Q: A tyrosine sits at the very end of the target, acylphosphatase. How does this 63-residue minibinder meet it?

Target: MSRILKSVDYEVFGRVQGVCFRMYTEDKARKVGVVGWVKNTRQGTVTGQVQGPEEKVNEMKAWLTSVGSPSSRIDRTNFSNEKEISKLEFSGFITRY

Starting binder: SEEERAQMRRDVIDIKRTLRFYKAAMETLERKGMTKSAAYLNHKEMFHKFQVRLAQVQEMLRQ

A model of the two together, with the target as the first chain:
């Protein structure tokens, strides 16, 4: 049966910079099987996009909300622009600078 | 840009600190004979991944 593909944007607040959050995000994304990107912001947050099958995007959302990198402290995570998409817009998962 | 390069330099520092952590954690488990444990195997995997990432970021800084 066809798989529903989802796209979601995220922003993670807390002690999430200087703790390798982005690198652990890449690692998790590749293990889960999602594509997208992750970046540090000037405001001290971590932001990006996740795309993939709905169930895998949900797994990634849970990680971005409750787990993060070992040394991080996630205070809250906002998700936005969550929508069904017809095809993936990225070929892998990368850190942007 | 200079902003991107400054972030890369900070990343190198953070990655090196993380490598030291995993190295020390692995050495502790090695002294205990626990090299088949899930914790040890995970630390070994993460140590390797961060070594690769360090090399990648350092190469980007050389360019």

A: That tyrosine, Y97, is surrounded by the binder's E4, Q7, M8 and D11 from helix 1 and M60 from helix 2. The binder also lies along a target helix carrying M23, Y24 and several charged residues. All the structures and shifts in binding here come from computation, not measurement.

Q: With the starting binder as the current lead, what does D14->Q/F50->Y do?

A: It is predicted to impair binding severely. In the lead, D14 rests against target G18, and F50 against target C20, M23 and Y24. The new design cannot be placed reliably on the target. A hydroxyl may suit that largely nonpolar patch poorly, but either substitution could be responsible.

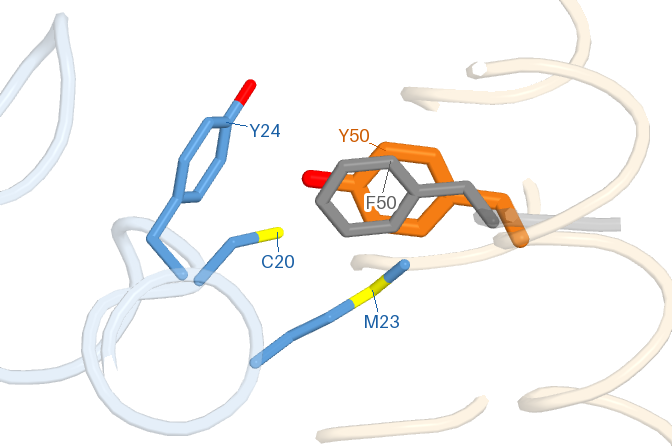
Binder F50->Y is shown with the old side chain gray, the new one orange, and target C20, M23 and Y24 blue. Here and below, any dashes link polar atoms that lie close in one sampled model; some don't hold up in repeat predictions, and the text doesn't count them.

Q: What about E4->F/Q7->V in helix 1?

A: The result is a large predicted loss. Both original residues touch target Y97, and with them replaced, no dependable bound arrangement emerges. Making both more hydrophobic does not appear to help, though their separate effects are unknown.

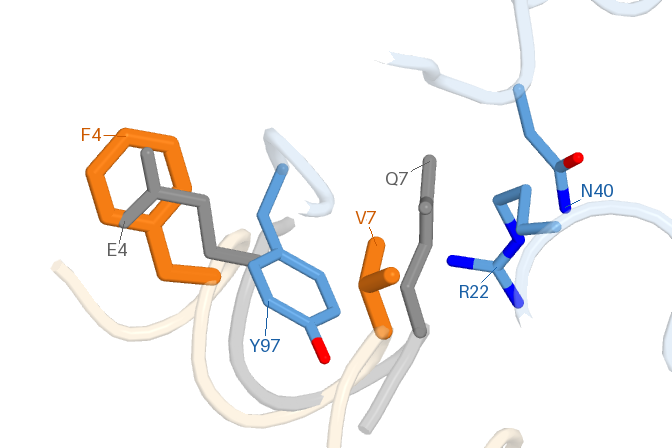
Binder E4->F/Q7->V appears with target R22, N40 and Y97.

Q: And Q7->H/E45->G?

A: This pair is computed to be strongly unfavorable. Binder Q7 lies against target Y97, while binder E45 forms a salt bridge with target K31. Glycine removes that charge and may loosen helix 2, but the modelled complex is too uncertain to show new contacts, and neither substitution is tested alone.

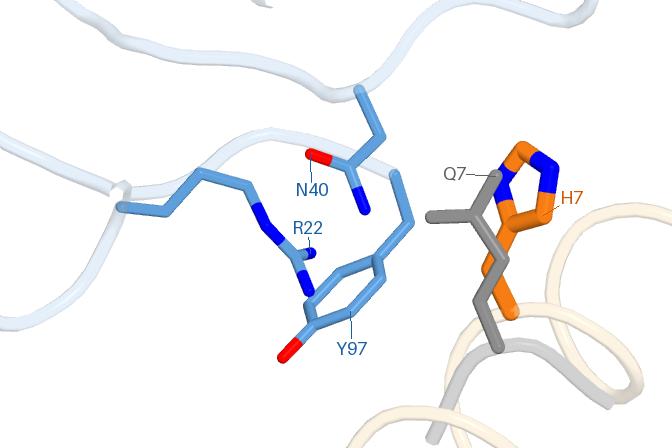
Binder Q7->H is drawn beside target R22, N40 and Y97.

Q: How does R53->P in helix 2 fare?

A: It is predicted to be deleterious, so the starting binder remains the lead. Proline keeps arginine's contact with target M23 but loses the salt bridge to target E26. Binder R17 also loses its hydrogen bond to the backbone of target G18. Proline's tendency to distort helices may contribute.

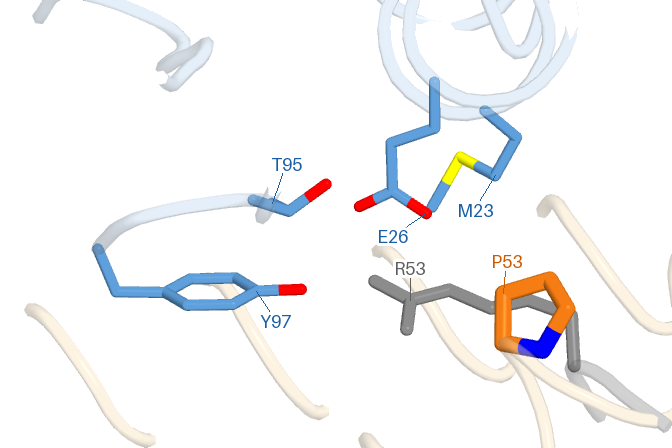
Binder R53->P is shown among target M23, E26, T95 and Y97.

Q: What happens with E4->I?

A: It is predicted to improve binding, and this design becomes the current lead. Both side chains touch target Y97, so the partner is unchanged. Isoleucine plausibly offers the aromatic ring a better nonpolar surface than charged glutamate does.

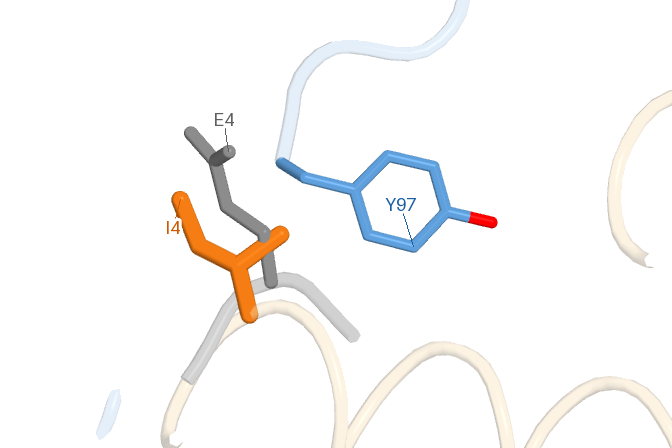
Binder E4->I sits beside target Y97.

Q: And M46->E in helix 2?

A: A large loss is predicted, and the substitution is dropped. Methionine lies against target Y24, whereas the glutamate design has no trustworthy placement. A carboxylate probably makes a poor partner for the ring and may be repelled by nearby target D27.

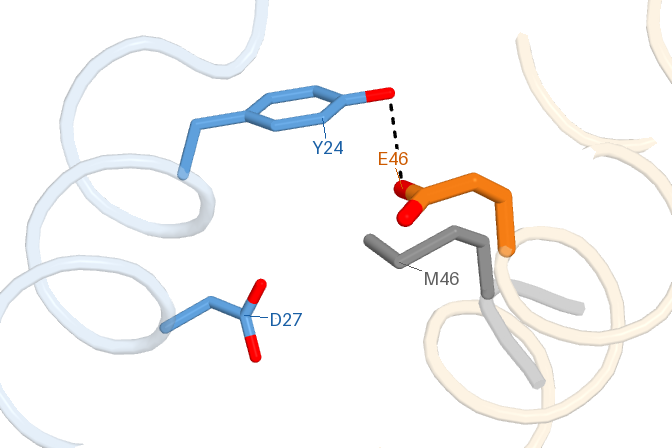
Binder M46->E appears with target Y24 and D27.

Q: What comes of Q7->W/Y22->L in helix 1?

A: Together they are computed to be highly unfavorable. In the current lead, Q7 hydrogen-bonds to target R22 and N40 and touches target Y97. Tryptophan contacts N40 and Y97 without those bonds. Binder Y22 hydrogen-bonds to target Y24, which leucine hardly reaches. Lost polar contacts at either position could explain the result.

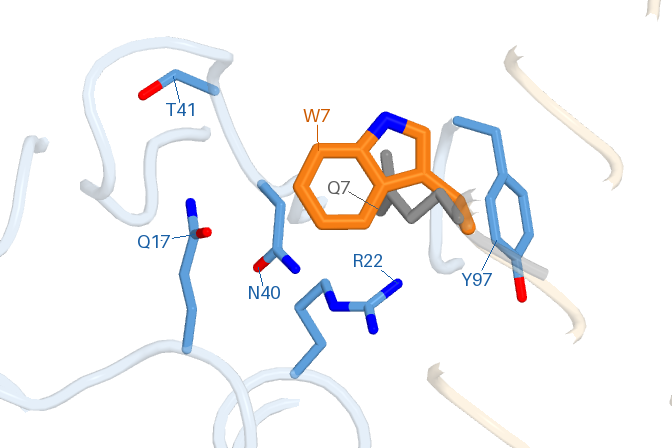
Binder Q7->W is shown with target Q17, R22, N40, T41 and Y97.

Q: How about Y22->H?

A: That gives a predicted gain and joins I4 in the current lead. Histidine keeps the hydrogen bond to target Y24, while binder T18 now meets Y24 and binder F21 meets target P70. The smaller ring may let this stretch of helix settle closer.

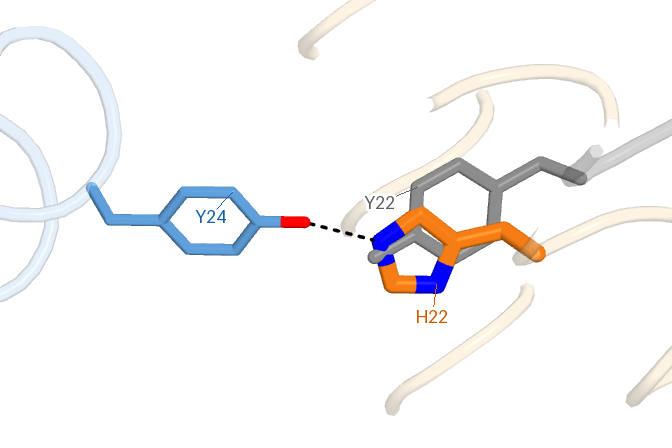
Binder Y22->H is drawn next to target Y24.

Q: What does R53->T do?

A: It is predicted to impair binding greatly and is not kept. In this lead, arginine touches target M23, pairs with target E26 and hydrogen-bonds to target T95. Threonine only grazes M23, suggesting that it is too short to span the gap.

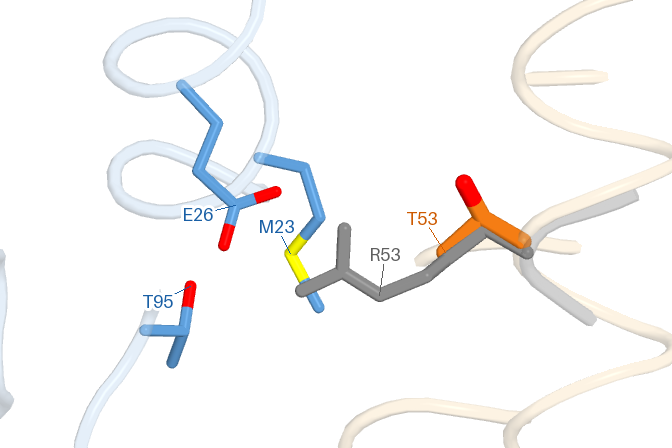
Binder R53->T appears alongside target M23, E26 and T95.

Q: And T18->E/F21->W in helix 1?

A: The pair is predicted to be beneficial, and both enter the current lead. Where threonine only touches target Y24, glutamate lies against target C20 and Y24 and hydrogen-bonds to the latter. Tryptophan keeps phenylalanine's contact with target P70, using a broader ring. The added reach, the larger ring or both may account for the gain.

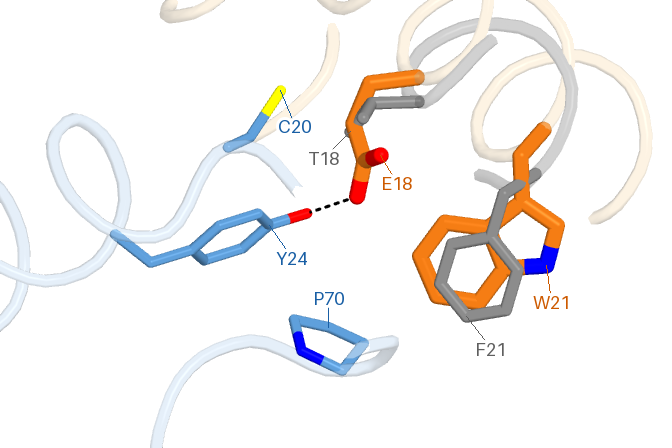
Binder T18->E/F21->W is shown with target C20, Y24 and P70.

Q: What is the effect of M46->Y?

A: It is predicted to be neutral, so methionine stays. Both residues rest on target Y24 and D27. Tyrosine adds hydrogen bonds to target D27 and K31, and binder K49 gains packing against D27. These bonds may only repay the cost of taking polar groups out of water.

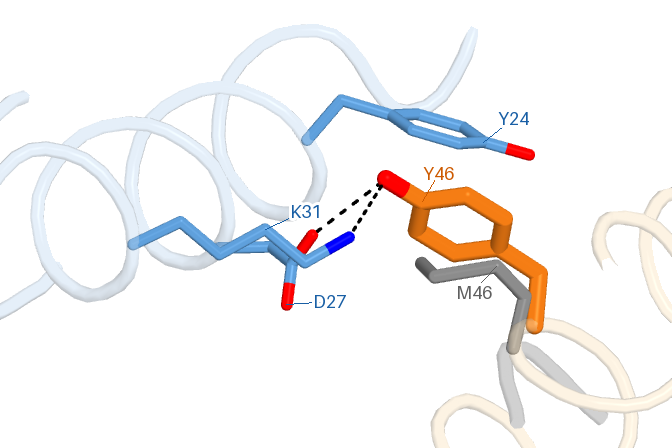
Binder M46->Y is drawn with target Y24, D27 and K31.

Q: And M46->F?

A: Computed binding is essentially unchanged, and the lead stands. Phenylalanine touches target Y24 and D27 as methionine does. Taken with tyrosine and glutamate, this suggests that the position needs a sizeable, mostly nonpolar side chain but is flexible about its shape.

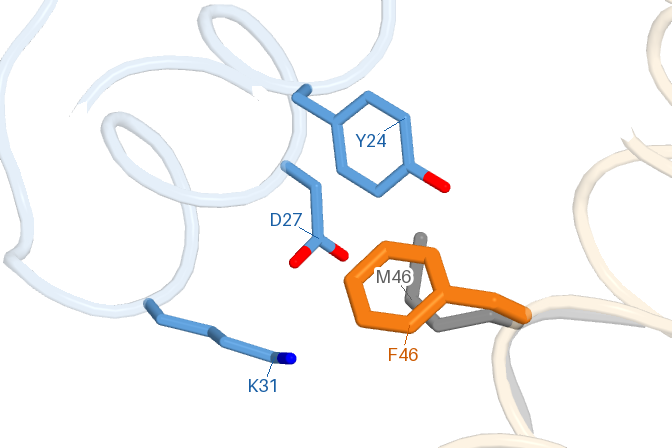
Binder M46->F appears beside target Y24, D27 and K31.

Q: How does I4->E/E18->I compare with the lead?

A: It brings a large predicted loss, so I4 and E18 stay. Binder position 4 still touches target Y97 but returns to the glutamate that is less favored in the starting design. Isoleucine at 18 keeps contact with target C20 and Y24 but cannot make the hydrogen bond. Both changes may contribute, in unknown shares.

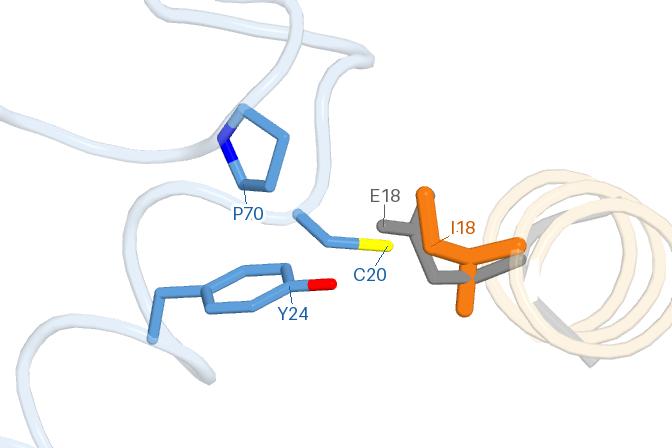
Binder E18->I is shown near target C20, Y24 and P70.

Q: What about E45->D?

A: The prediction is neutral, and E45 is retained. Glutamate forms a salt bridge with target K31 but also sits near the negative charge of target D27. The shorter aspartate scarcely reaches K31 and is no longer close to D27, so losing an attraction and a repulsion may roughly cancel.

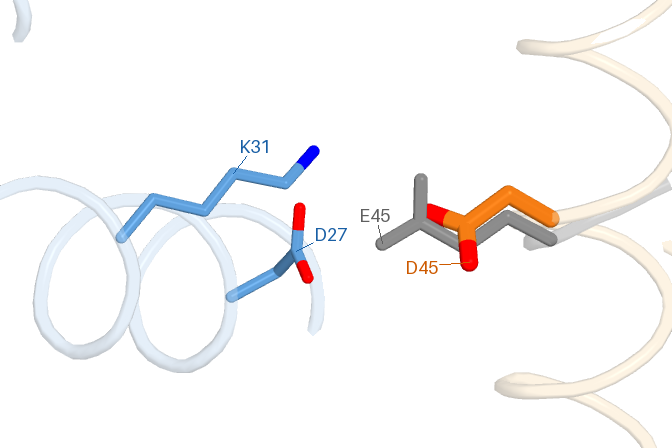
Binder E45->D is drawn with target D27 and K31.

Q: What does D14->Y do in helix 1?

A: It is computed to be unfavorable, and aspartate stays. Both side chains lie against G18 in a target loop, so the contacts do not explain the loss.

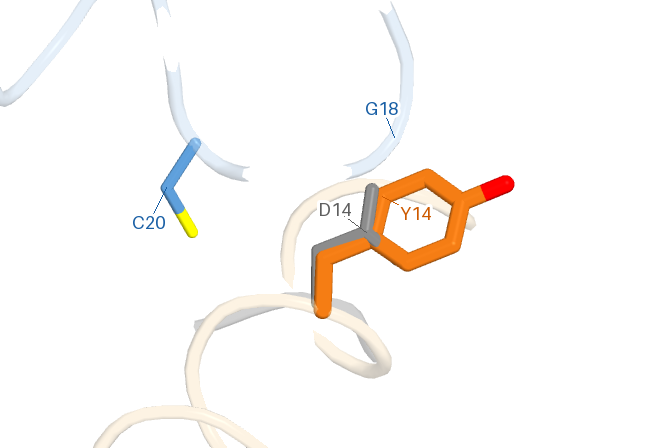
Binder D14->Y appears with target G18 and C20.

Q: And R53->K?

A: Little change in binding is predicted, leaving the lead as it is. Lysine preserves the contact with target M23 and the salt bridge to target E26. It also avoids arginine's closeness to the positive target R30, with no evident benefit.

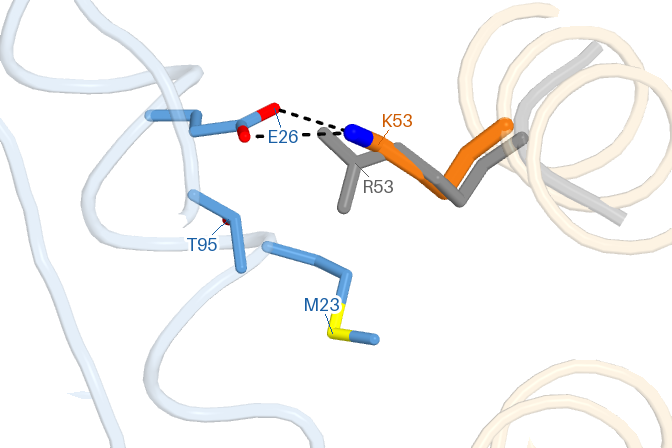
Binder R53->K is shown beside target M23, E26 and T95.

Q: How does E3->D, near the start of helix 1, fare?

A: It is computed to be neutral and is not adopted. Glutamate forms a salt bridge with target R42, while aspartate has no consistent target partner. That bridge seems to add little, as is common for ion pairs exposed to water.

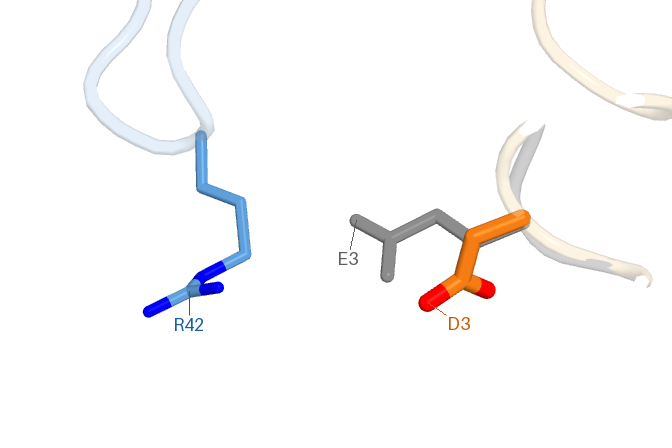
Binder E3->D is drawn near target R42.

Q: What happens with R53->H?

A: Predicted binding stays about level, so arginine remains. Histidine gives up the salt bridge but touches target M23, E26 and D27, hydrogen-bonding to D27 and the M23 backbone. Elsewhere, binder K49 trades its D27 salt bridge for packing, binder E45 and M46 no longer engage D27, and binder D11 gains packing on target Y97. The new contacts may offset the lost ones.

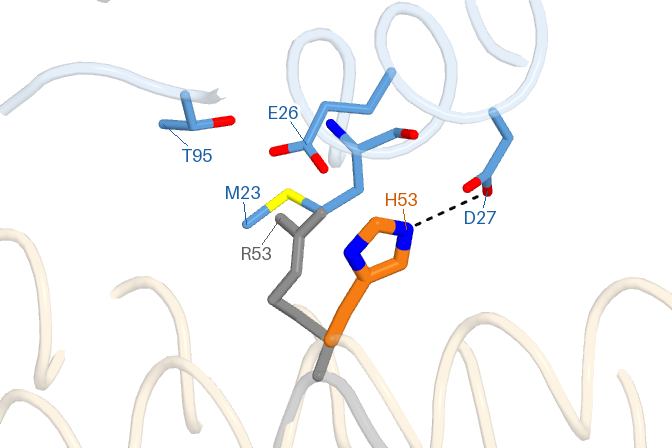
Binder R53->H appears among target M23, E26, D27 and T95.

Q: Which design is best overall?

A: The one carrying E4->I/T18->E/F21->W/Y22->H, a large predicted gain over the start, with a confidently modelled interface.

Final binder: SEEIRAQMRRDVIDIKRELRWHKAAMETLERKGMTKSAAYLNHKEMFHKFQVRLAQVQEMLRQ

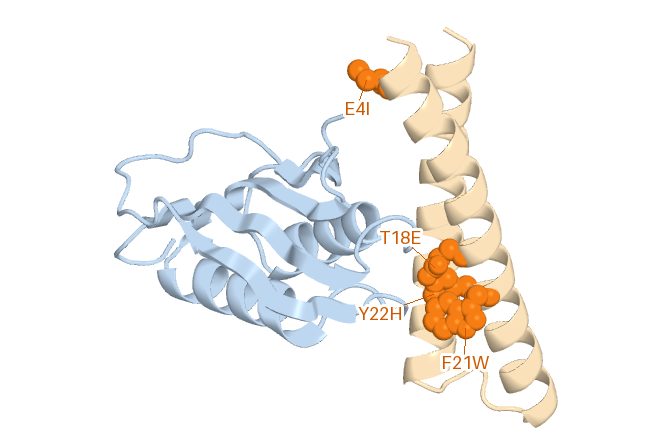
The whole final complex shows the target in pale blue and the binder in pale orange, with side chains that differ from the start as orange spheres.

Q: So what does this target want from a binder?

A: Around target Y97, the predictions favor nonpolar isoleucine at binder position 4, alongside M8 and the hydrogen-bonding Q7 and D11. Binder I15, M46 and F50 cover the target's C20, M23 and Y24 patch, with aromatic rings also accepted at 46. Target Y24 takes hydrogen bonds from binder H22 and E18, and target P70 meets binder W21, although E18 and W21 are favored only as a pair. Binder position 53 appears to need both contact with target M23 and a polar link to a nearby acidic residue, which arginine, lysine and histidine all supply.

The predictions argue against proline or threonine at binder position 53, glutamate at 46 and tyrosine at 14. Replacing binder Q7 or F50 looks risky, though that evidence comes only from paired substitutions. The salt bridges from binder E3 and E45 each seem dispensable, while the predicted gains come from fitting the surfaces around the target's Y24 and Y97.